User: The target is a sel1 repeat family protein from Campylobacter concisus.

Target sequence: MALANFIQEELGDEVQSFAINNTLCNKKYAPGCYNVGWMIERTGGDIGEMMEYYERSCKLGYVGGCARAAWLYEGNFNENRYEQVKKDAKKAKQMRKKACELGDKQSC

Starting minibinder: MSFDEKLSKEDRLLLIEALYEVAKDKAKEEGNEKAIEIAERGEKEMEKWAEENPGATVSDVIEAYNAIKKRIAQ

Predicted complex (target, then binder):
Amino acid sequence: MALANFIQEELGDEVQSFAINNTLCNKKYAPGCYNVGWMIERTGGDIGEMMEYYERSCKLGYVGGCARAAWLYEGNFNENRYEQVKKDAKKAKQMRKKACELGDKQSC
Amino acid sequence: MSFDEKLSKEDRLLLIEALYEVAKDKAKEEGNEKAIEIAERGEKEMEKWAEENPGATVSDVIEAYNAIKKRIAQ
């Protein structure tokens, strides 16, 4: 994901980077939604918001969001910080199917 | 080629739009009329720059954004 990570590096301001990516997400740029979700995850933010952004990125057609949301809904993590994500096999399967359609062979 | 990928025309304009929307929103929230003017003038120059630079990467856009902002602020 070059655009979002690069914006954070070039701007040098995490708050500004979050605002830019959220604005991109609101303009339907799918990687922007993924990047907001990733920033929430990295900073230990609200898990519900994190999942919402990853799912939105998936719906908008970004494979990375689909794969990440699916992995979290599958509940195969060992990290305590994800325990608030309620397992949901149906959503995970839907996300894996979308990821497969978008080119992620591992999700097929 | 470097790790910087060329932006499509649509993605380049989208990035420019987002940069200036955030800048204007912040300036308006702070009541900073000079920053609003700088952002509005910068956006016009940046749109022209984008038409003249059809192979721009994200790095090129950010560099141009910072350069234009600094020049107008002087």
């Amino acid at each position: 994901m070059a655009l979002a990570n690069f914006i954070q590096e070039e701007l040098g301001d995490e708050v500004q980077s979050f605002a830019i990516n959220n604005t991109l997400c609101n303009k339907k740029y799918a990687p922007g939604c993924y990047n907001v979700g990733w920033m929430i995850e990295r900073t230990g933010g609200d898990i519900g918001e994190m999942m919402e952004y990853y799912e939105r990125s998936c719906k908008l057609g970004y494979v990375g969001g689909c794969a990440r949301a699916a992995w979290l809904y599958e509940g195969n993590f060992n990290e305590n910080r994800y325990e608030q994500v309620k397992k949901d096999a149906k959503k995970a399967k839907q996300m894996r199917k979308k990821a497969c359609e978008l080119g992620d062979k591992q999700s097929c | 080629m470097s790790f910087d990928e060329k932006l499509s025309k649509e993605d380049r304009l989208l990035l420019i739009e987002a940069l200036y929307e955030v800048a204007k929103d912040k300036a308006k929230e702070e009541g900073n009329e000079k920053a609003i003017e700088i952002a509005e003038r910068g956006e016009k120059e940046m749109e022209k720059w984008a038409e003249e630079n059809p192979g721009a990467t994200v790095s090129d856009v950010i560099e141009a954004y910072n350069a234009i902002k600094k020049r107008i602020a002087q």

Advisor: All structures and binding outcomes here are computed predictions rather than measurements.

User: What happens with alanine in place of the binder's Asp4, glutamine in place of Glu21, glycine in place of Val22 and isoleucine in place of Val58?

Advisor: Predicted affinity is far lower, with no reliable binding arrangement. Gln21 cannot keep the salt bridge to target Lys27, and Gly22 has no side chain to cover target Ala19 and Ile20. Either could contribute.

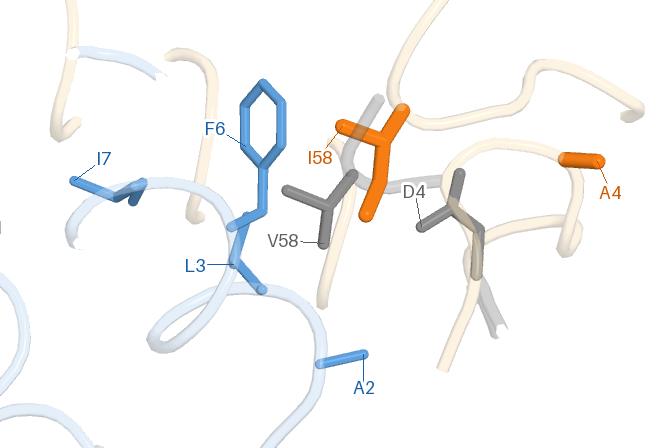
Ile58 and Ala4 near target Leu3 and Phe6, with old side chains gray, new ones orange and target residues blue. Each close-up shows one of several predicted models, with close polar atoms joined by dashes; a bond that most other predictions lack is treated as absent in the text.

User: And glutamine in place of Ala18, with threonine in place of Val58?

Advisor: This is a large predicted loss. Glutamine may crowd target Thr23 and Leu24, where alanine fits, while threonine would bring a hydroxyl to the target's nonpolar Leu3 and Phe6.

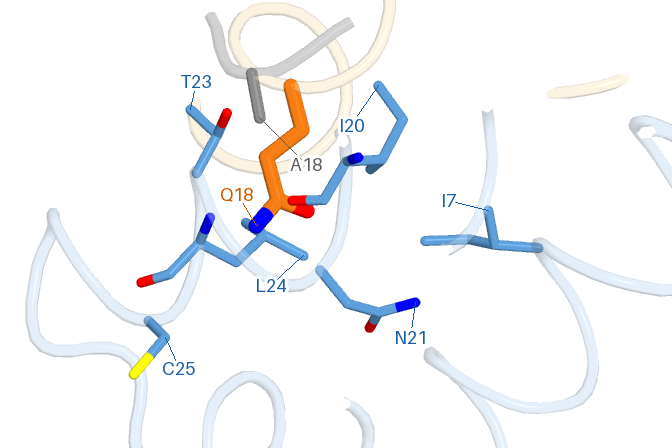
Gln18, overlaid on the starting pose, near target Thr23 and Leu24.

User: Glutamate in place of Ala18 and isoleucine in place of Val22?

Advisor: The variant is expected to be a much weaker binder. Both original residues lie against the target helix spanning Ala19 to Leu24, which may leave little room for larger ones.

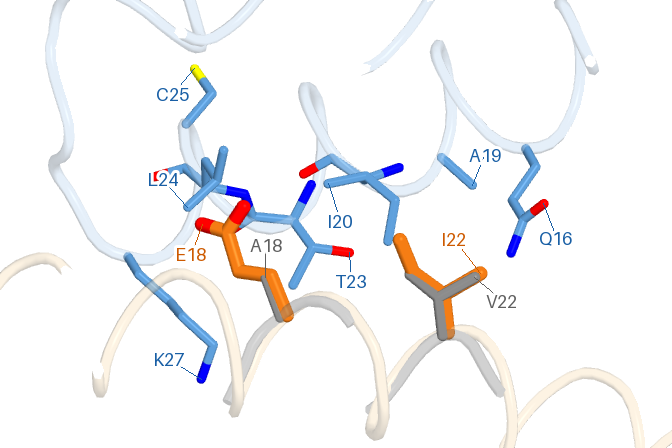
Glu18 and Ile22, overlaid on the starting pose, near target Ile20 and Leu24.

User: Phenylalanine in place of Glu17 and leucine in place of Ile62?

Advisor: This step is predicted to diminish binding. Phe17 touches target Thr23 and Lys27 but forfeits the salt bridge, while Leu62 meets target Phe6 and Ile7 instead of Glu10. The binder shifts, and its Leu15 loses target Leu3 and Ile7.

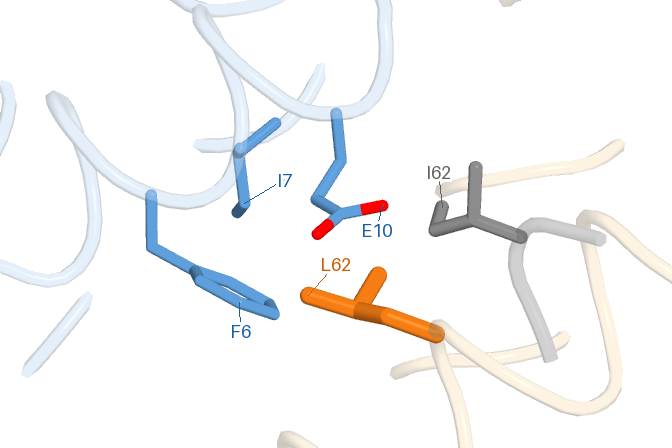
Leu62 near target Phe6, Ile7 and Glu10.

User: What about methionine in place of Leu19 and arginine in place of Glu21?

Advisor: Predicted affinity is much lower. Arginine would face target Lys27 with a like charge, plausibly turning attraction into repulsion. Methionine may also alter packing against target Ile20.

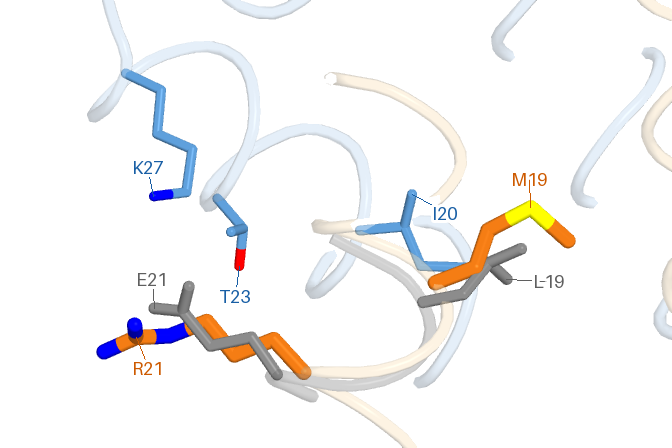
Met19 and Arg21 near target Ile20 and Lys27.

User: Leucine in place of Ala18 and tyrosine in place of Glu21?

Advisor: A large predicted loss follows. Both add bulk beside target Thr23, and tyrosine lacks the charge to pair with target Lys27, so crowding and lost attraction may combine.

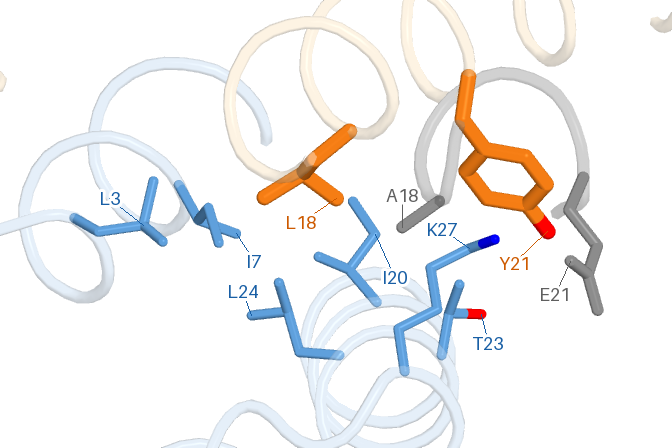
Leu18 and Tyr21 near target Thr23, Leu24 and Lys27.

User: Tyrosine in place of both Asp11 and Glu21, valine in place of Leu15 and isoleucine in place of Leu19?

Advisor: These are predicted to diminish binding sharply. Besides removing a salt bridge, they put beta-branched residues, which suit helices less, where leucines meet target Leu3, Ile7 and Ile20. No single cause is isolated.

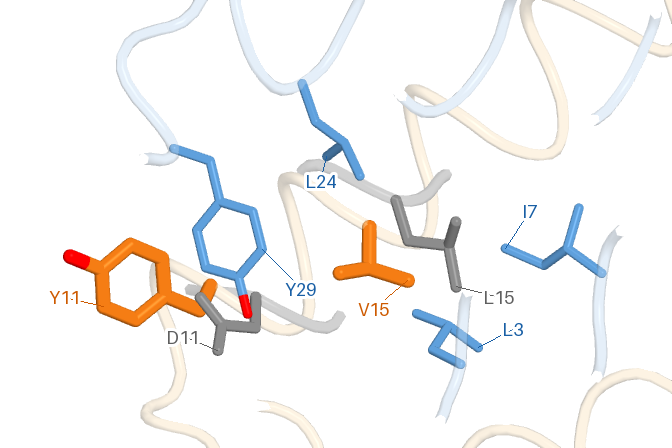
Val15 and Tyr11 near target Ile7 and Tyr29.

User: Alanine in place of Leu14 and phenylalanine in place of Leu19?

Advisor: A much weaker binder is expected. Alanine probably cannot span target Leu24, Lys27 and Tyr29 as Leu14 does, and phenylalanine may fit poorly against target Ile20.

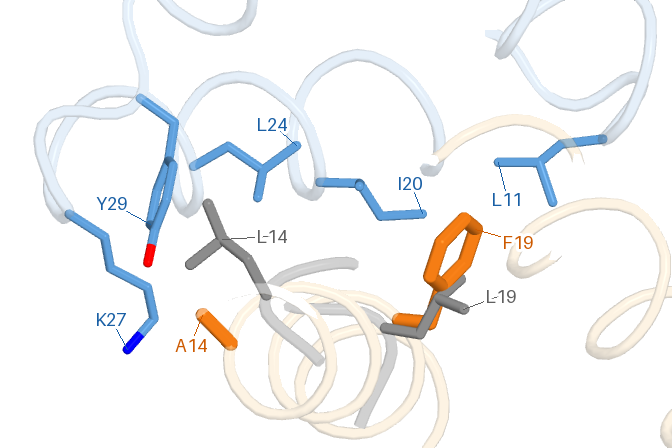
Ala14 and Phe19 near target Ile20, Leu24 and Tyr29.

User: Valine in place of Ala18 and arginine in place of Glu21?

Advisor: Predicted affinity is far lower. Arginine again brings positive charge toward target Lys27. Every enlargement of Ala18 so far fares badly, suggesting a tight fit against target Thr23 and Leu24, though each accompanies another substitution.

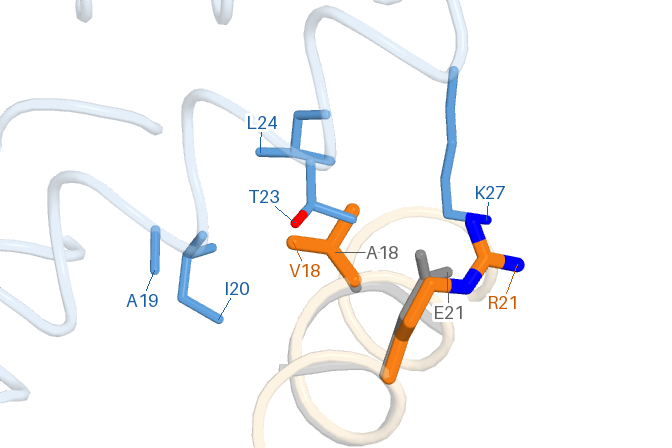
Val18 and Arg21, overlaid on the starting pose, near target Thr23 and Lys27.

User: Phenylalanine in place of Asp4, isoleucine in place of Leu15, valine in place of Leu19 and glutamine in place of Val22?

Advisor: The predicted loss is large. Polar glutamine may suit target Ala19 and Ile20 poorly, but without a dependable model of this complex, the cause stays open.

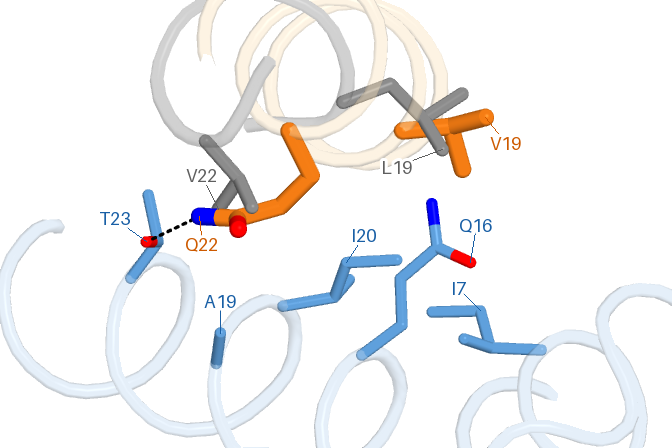
Gln22 and Val19 near target Ala19 and Ile20.

User: Tyrosine in place of Asp11 and asparagine in place of Ile62?

Advisor: This pair is predicted to diminish binding greatly. Asp11 only grazes target Tyr29, while Ile62 rests against target Glu10. Added bulk at the former or lost nonpolar surface at the latter could be responsible.

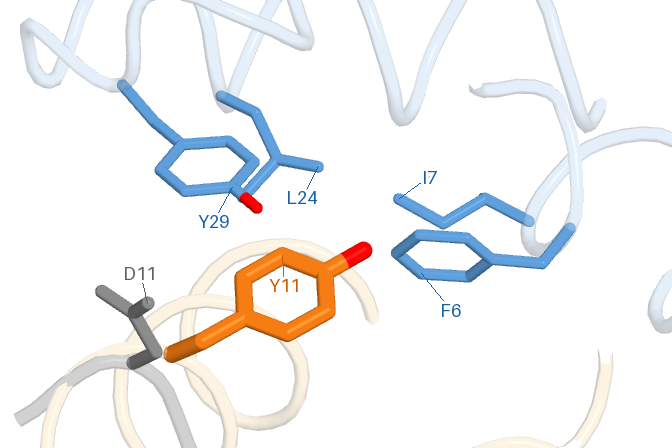
Tyr11 near target Leu24 and Tyr29.

User: Alanine in place of both Leu14 and Leu19?

Advisor: Predicted affinity is much lower, probably because trimming both leucines strips packing from target Ile20, Leu24, Lys27 and Tyr29. The starting design remains the current lead.

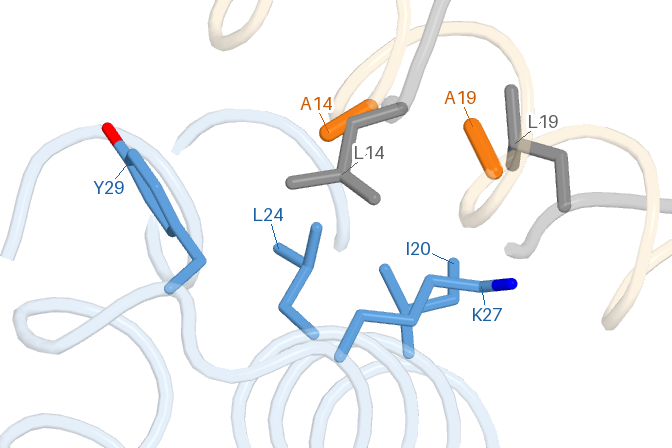
Ala14 and Ala19 near target Ile20, Leu24 and Tyr29.

User: Valine in place of Leu19 and lysine in place of Asn66?

Advisor: This is a large predicted gain, and it becomes the current lead. Val19 still meets target Ile20. Where Asn66 has no steady contact, Lys66 hydrogen-bonds to the backbone of target Glu10 and lies against target Leu11, which binder Tyr65 now touches too. Binder Leu15 loses its packing with target Leu3 and Ile7. Better anchoring of the binder's third helix may explain the result, though neither substitution is tested alone.

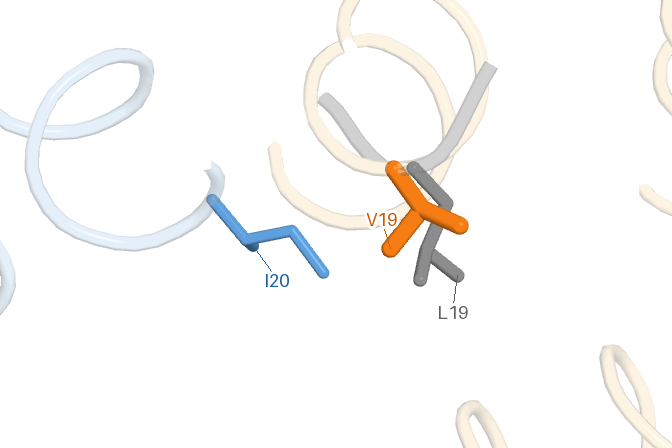
Val19 beside target Ile20.

User: Serine in place of Glu21 and phenylalanine in place of Ile62?

Advisor: The result is expected to be a much weaker binder than the current lead. Serine gives up the salt bridge to target Lys27, and phenylalanine may overfill isoleucine's space among target Ile7, Glu10 and Leu11.

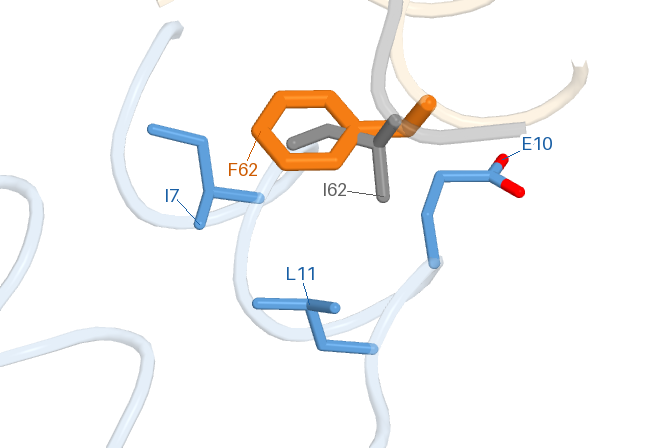
Phe62, overlaid on the lead's pose, near target Ile7, Glu10 and Leu11.

User: Tryptophan in place of Leu15 and arginine in place of Lys26?

Advisor: This step is predicted to boost binding, and both substitutions carry forward. Leu15 only brushes target Ile7, Ile20 and Leu24, whereas tryptophan's broad ring packs against all three and target Tyr29, to which it also hydrogen-bonds. Arg26 forms a salt bridge with target Asp13, where lysine has no lasting contact. Both changes plausibly help.

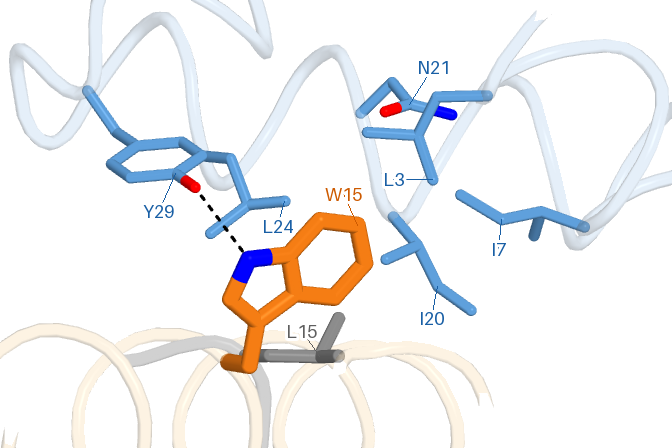
Trp15 among target Ile7, Ile20, Leu24 and Tyr29.

User: Valine in place of the binder's Met1, methionine in place of both Ser2 and Asp11, and tryptophan in place of Tyr65?

Advisor: Predicted affinity is far lower. Valine may not match methionine's reach across target Leu3, Tyr29, Pro31 and Tyr62. Tyr65 hydrogen-bonds to target Gln16, a link tryptophan may not reproduce.

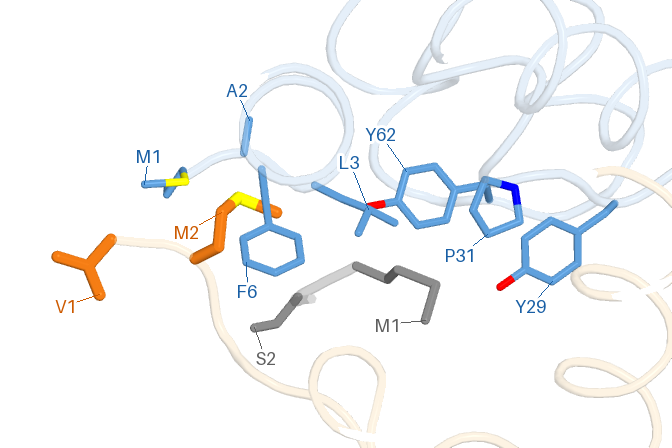
Val1 and Met2, overlaid on the lead's pose, near target Leu3, Pro31 and Tyr62.

User: Lysine in place of both Ser2 and Phe3?

Advisor: Predicted affinity is essentially unchanged, so the current lead stays. Position 2 still skims target Leu3. Lys3 loses target Met1 but keeps target Phe6, suggesting that the binder needs no aromatic ring here.

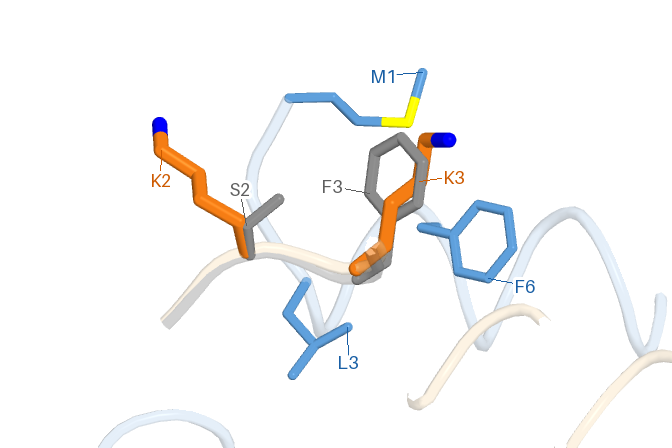
Lys2 and Lys3 near target Leu3 and Phe6.

User: Proline in place of the binder's Met1, lysine in place of both Phe3 and Glu30, and methionine in place of Glu63?

Advisor: A stronger binder is expected, and all four enter the current lead. Pro1 keeps target Leu3, Pro31 and Tyr62, trades target Tyr29 for Tyr34, and loses a backbone hydrogen bond. Met63 removes a negative charge near target Glu10 and packs against it and target Phe6, plausibly relieving repulsion. Lys3 retains target Phe6, and position 30 stays off the interface. The credit cannot be divided.

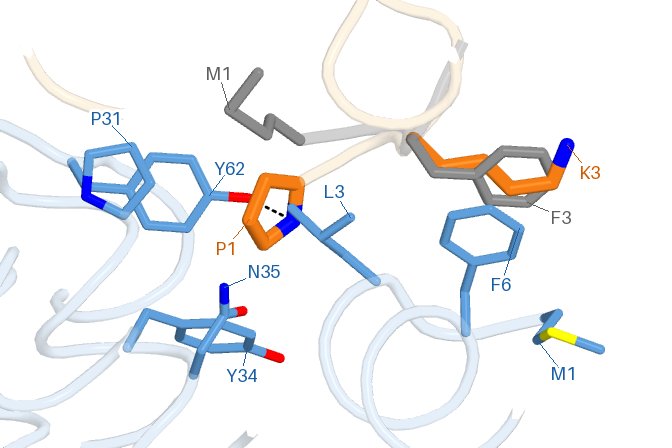
Pro1 and Lys3 near target Phe6, Pro31, Tyr34 and Tyr62.

User: Glutamine in place of Asp11, valine in place of Leu14, glycine in place of Glu21 and arginine in place of Tyr65?

Advisor: Together they give a large predicted loss. Gln11 keeps target Tyr29, but Val14 loses it, and Gly21 drops the salt bridge to target Lys27. Arg65 scarcely reaches target Leu11 and lacks the hydrogen bond to target Gln16, while binder Trp15 loses target Ile20. These effects probably add up.

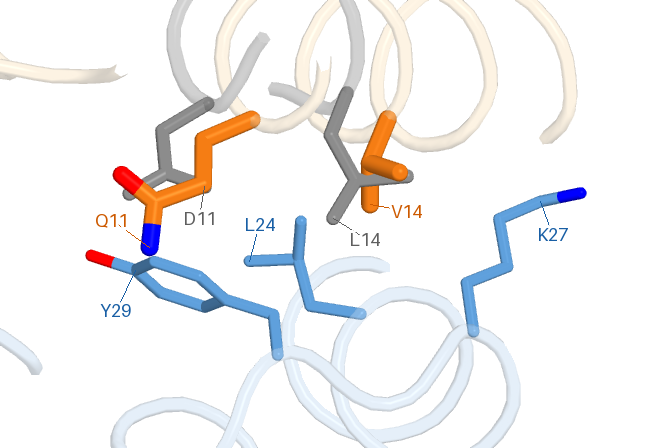
Val14 and Gln11 near target Lys27 and Tyr29.

User: Which design is best overall, and what does this target want?

Advisor: Predicted affinity is highest, far above the start, with Pro1, Lys3, Trp15, Val19, Arg26, Lys30, Met63 and Lys66.

Final sequence: PSKDEKLSKEDRLLWIEAVYEVAKDRAKEKGNEKAIEIAERGEKEMEKWAEENPGATVSDVIMAYKAIKKRIAQ

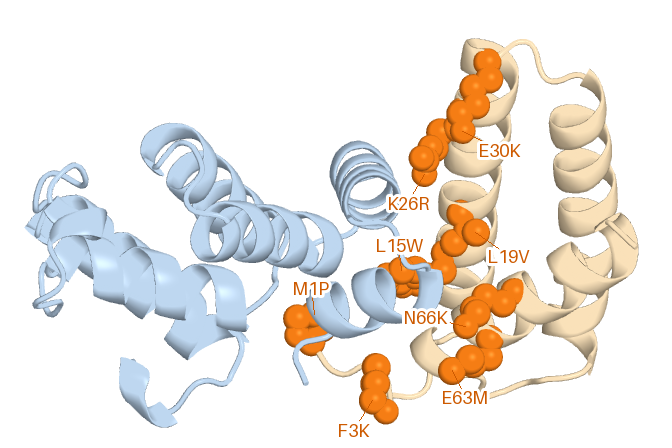
The final complex, with the target pale blue, the binder pale orange and substituted side chains as orange spheres.

The predictions favor a nonpolar face on the binder's first helix: leucine at 14, tryptophan at 15, alanine at 18 and compact valines at 19 and 22, together covering target Ile7, Ile20, Leu24 and Tyr29. Complementary charges flank it, with Glu17 and Glu21 meeting target Lys27, and Arg26 meeting target Asp13.

On the third helix, they favor nonpolar Ile62 and Met63 against target Phe6, with Tyr65 and Lys66 bonding to target Gln16 and Glu10, respectively. Pro1 extends the interface to target Pro31 and Tyr34, while position 3 tolerates lysine.

They disfavor combinations that enlarge Ala18, shorten Leu14, remove either glutamate facing target Lys27, or replace Val22, Ile62 or Tyr65. Because substitutions always come in groups, each of these preferences is an inference.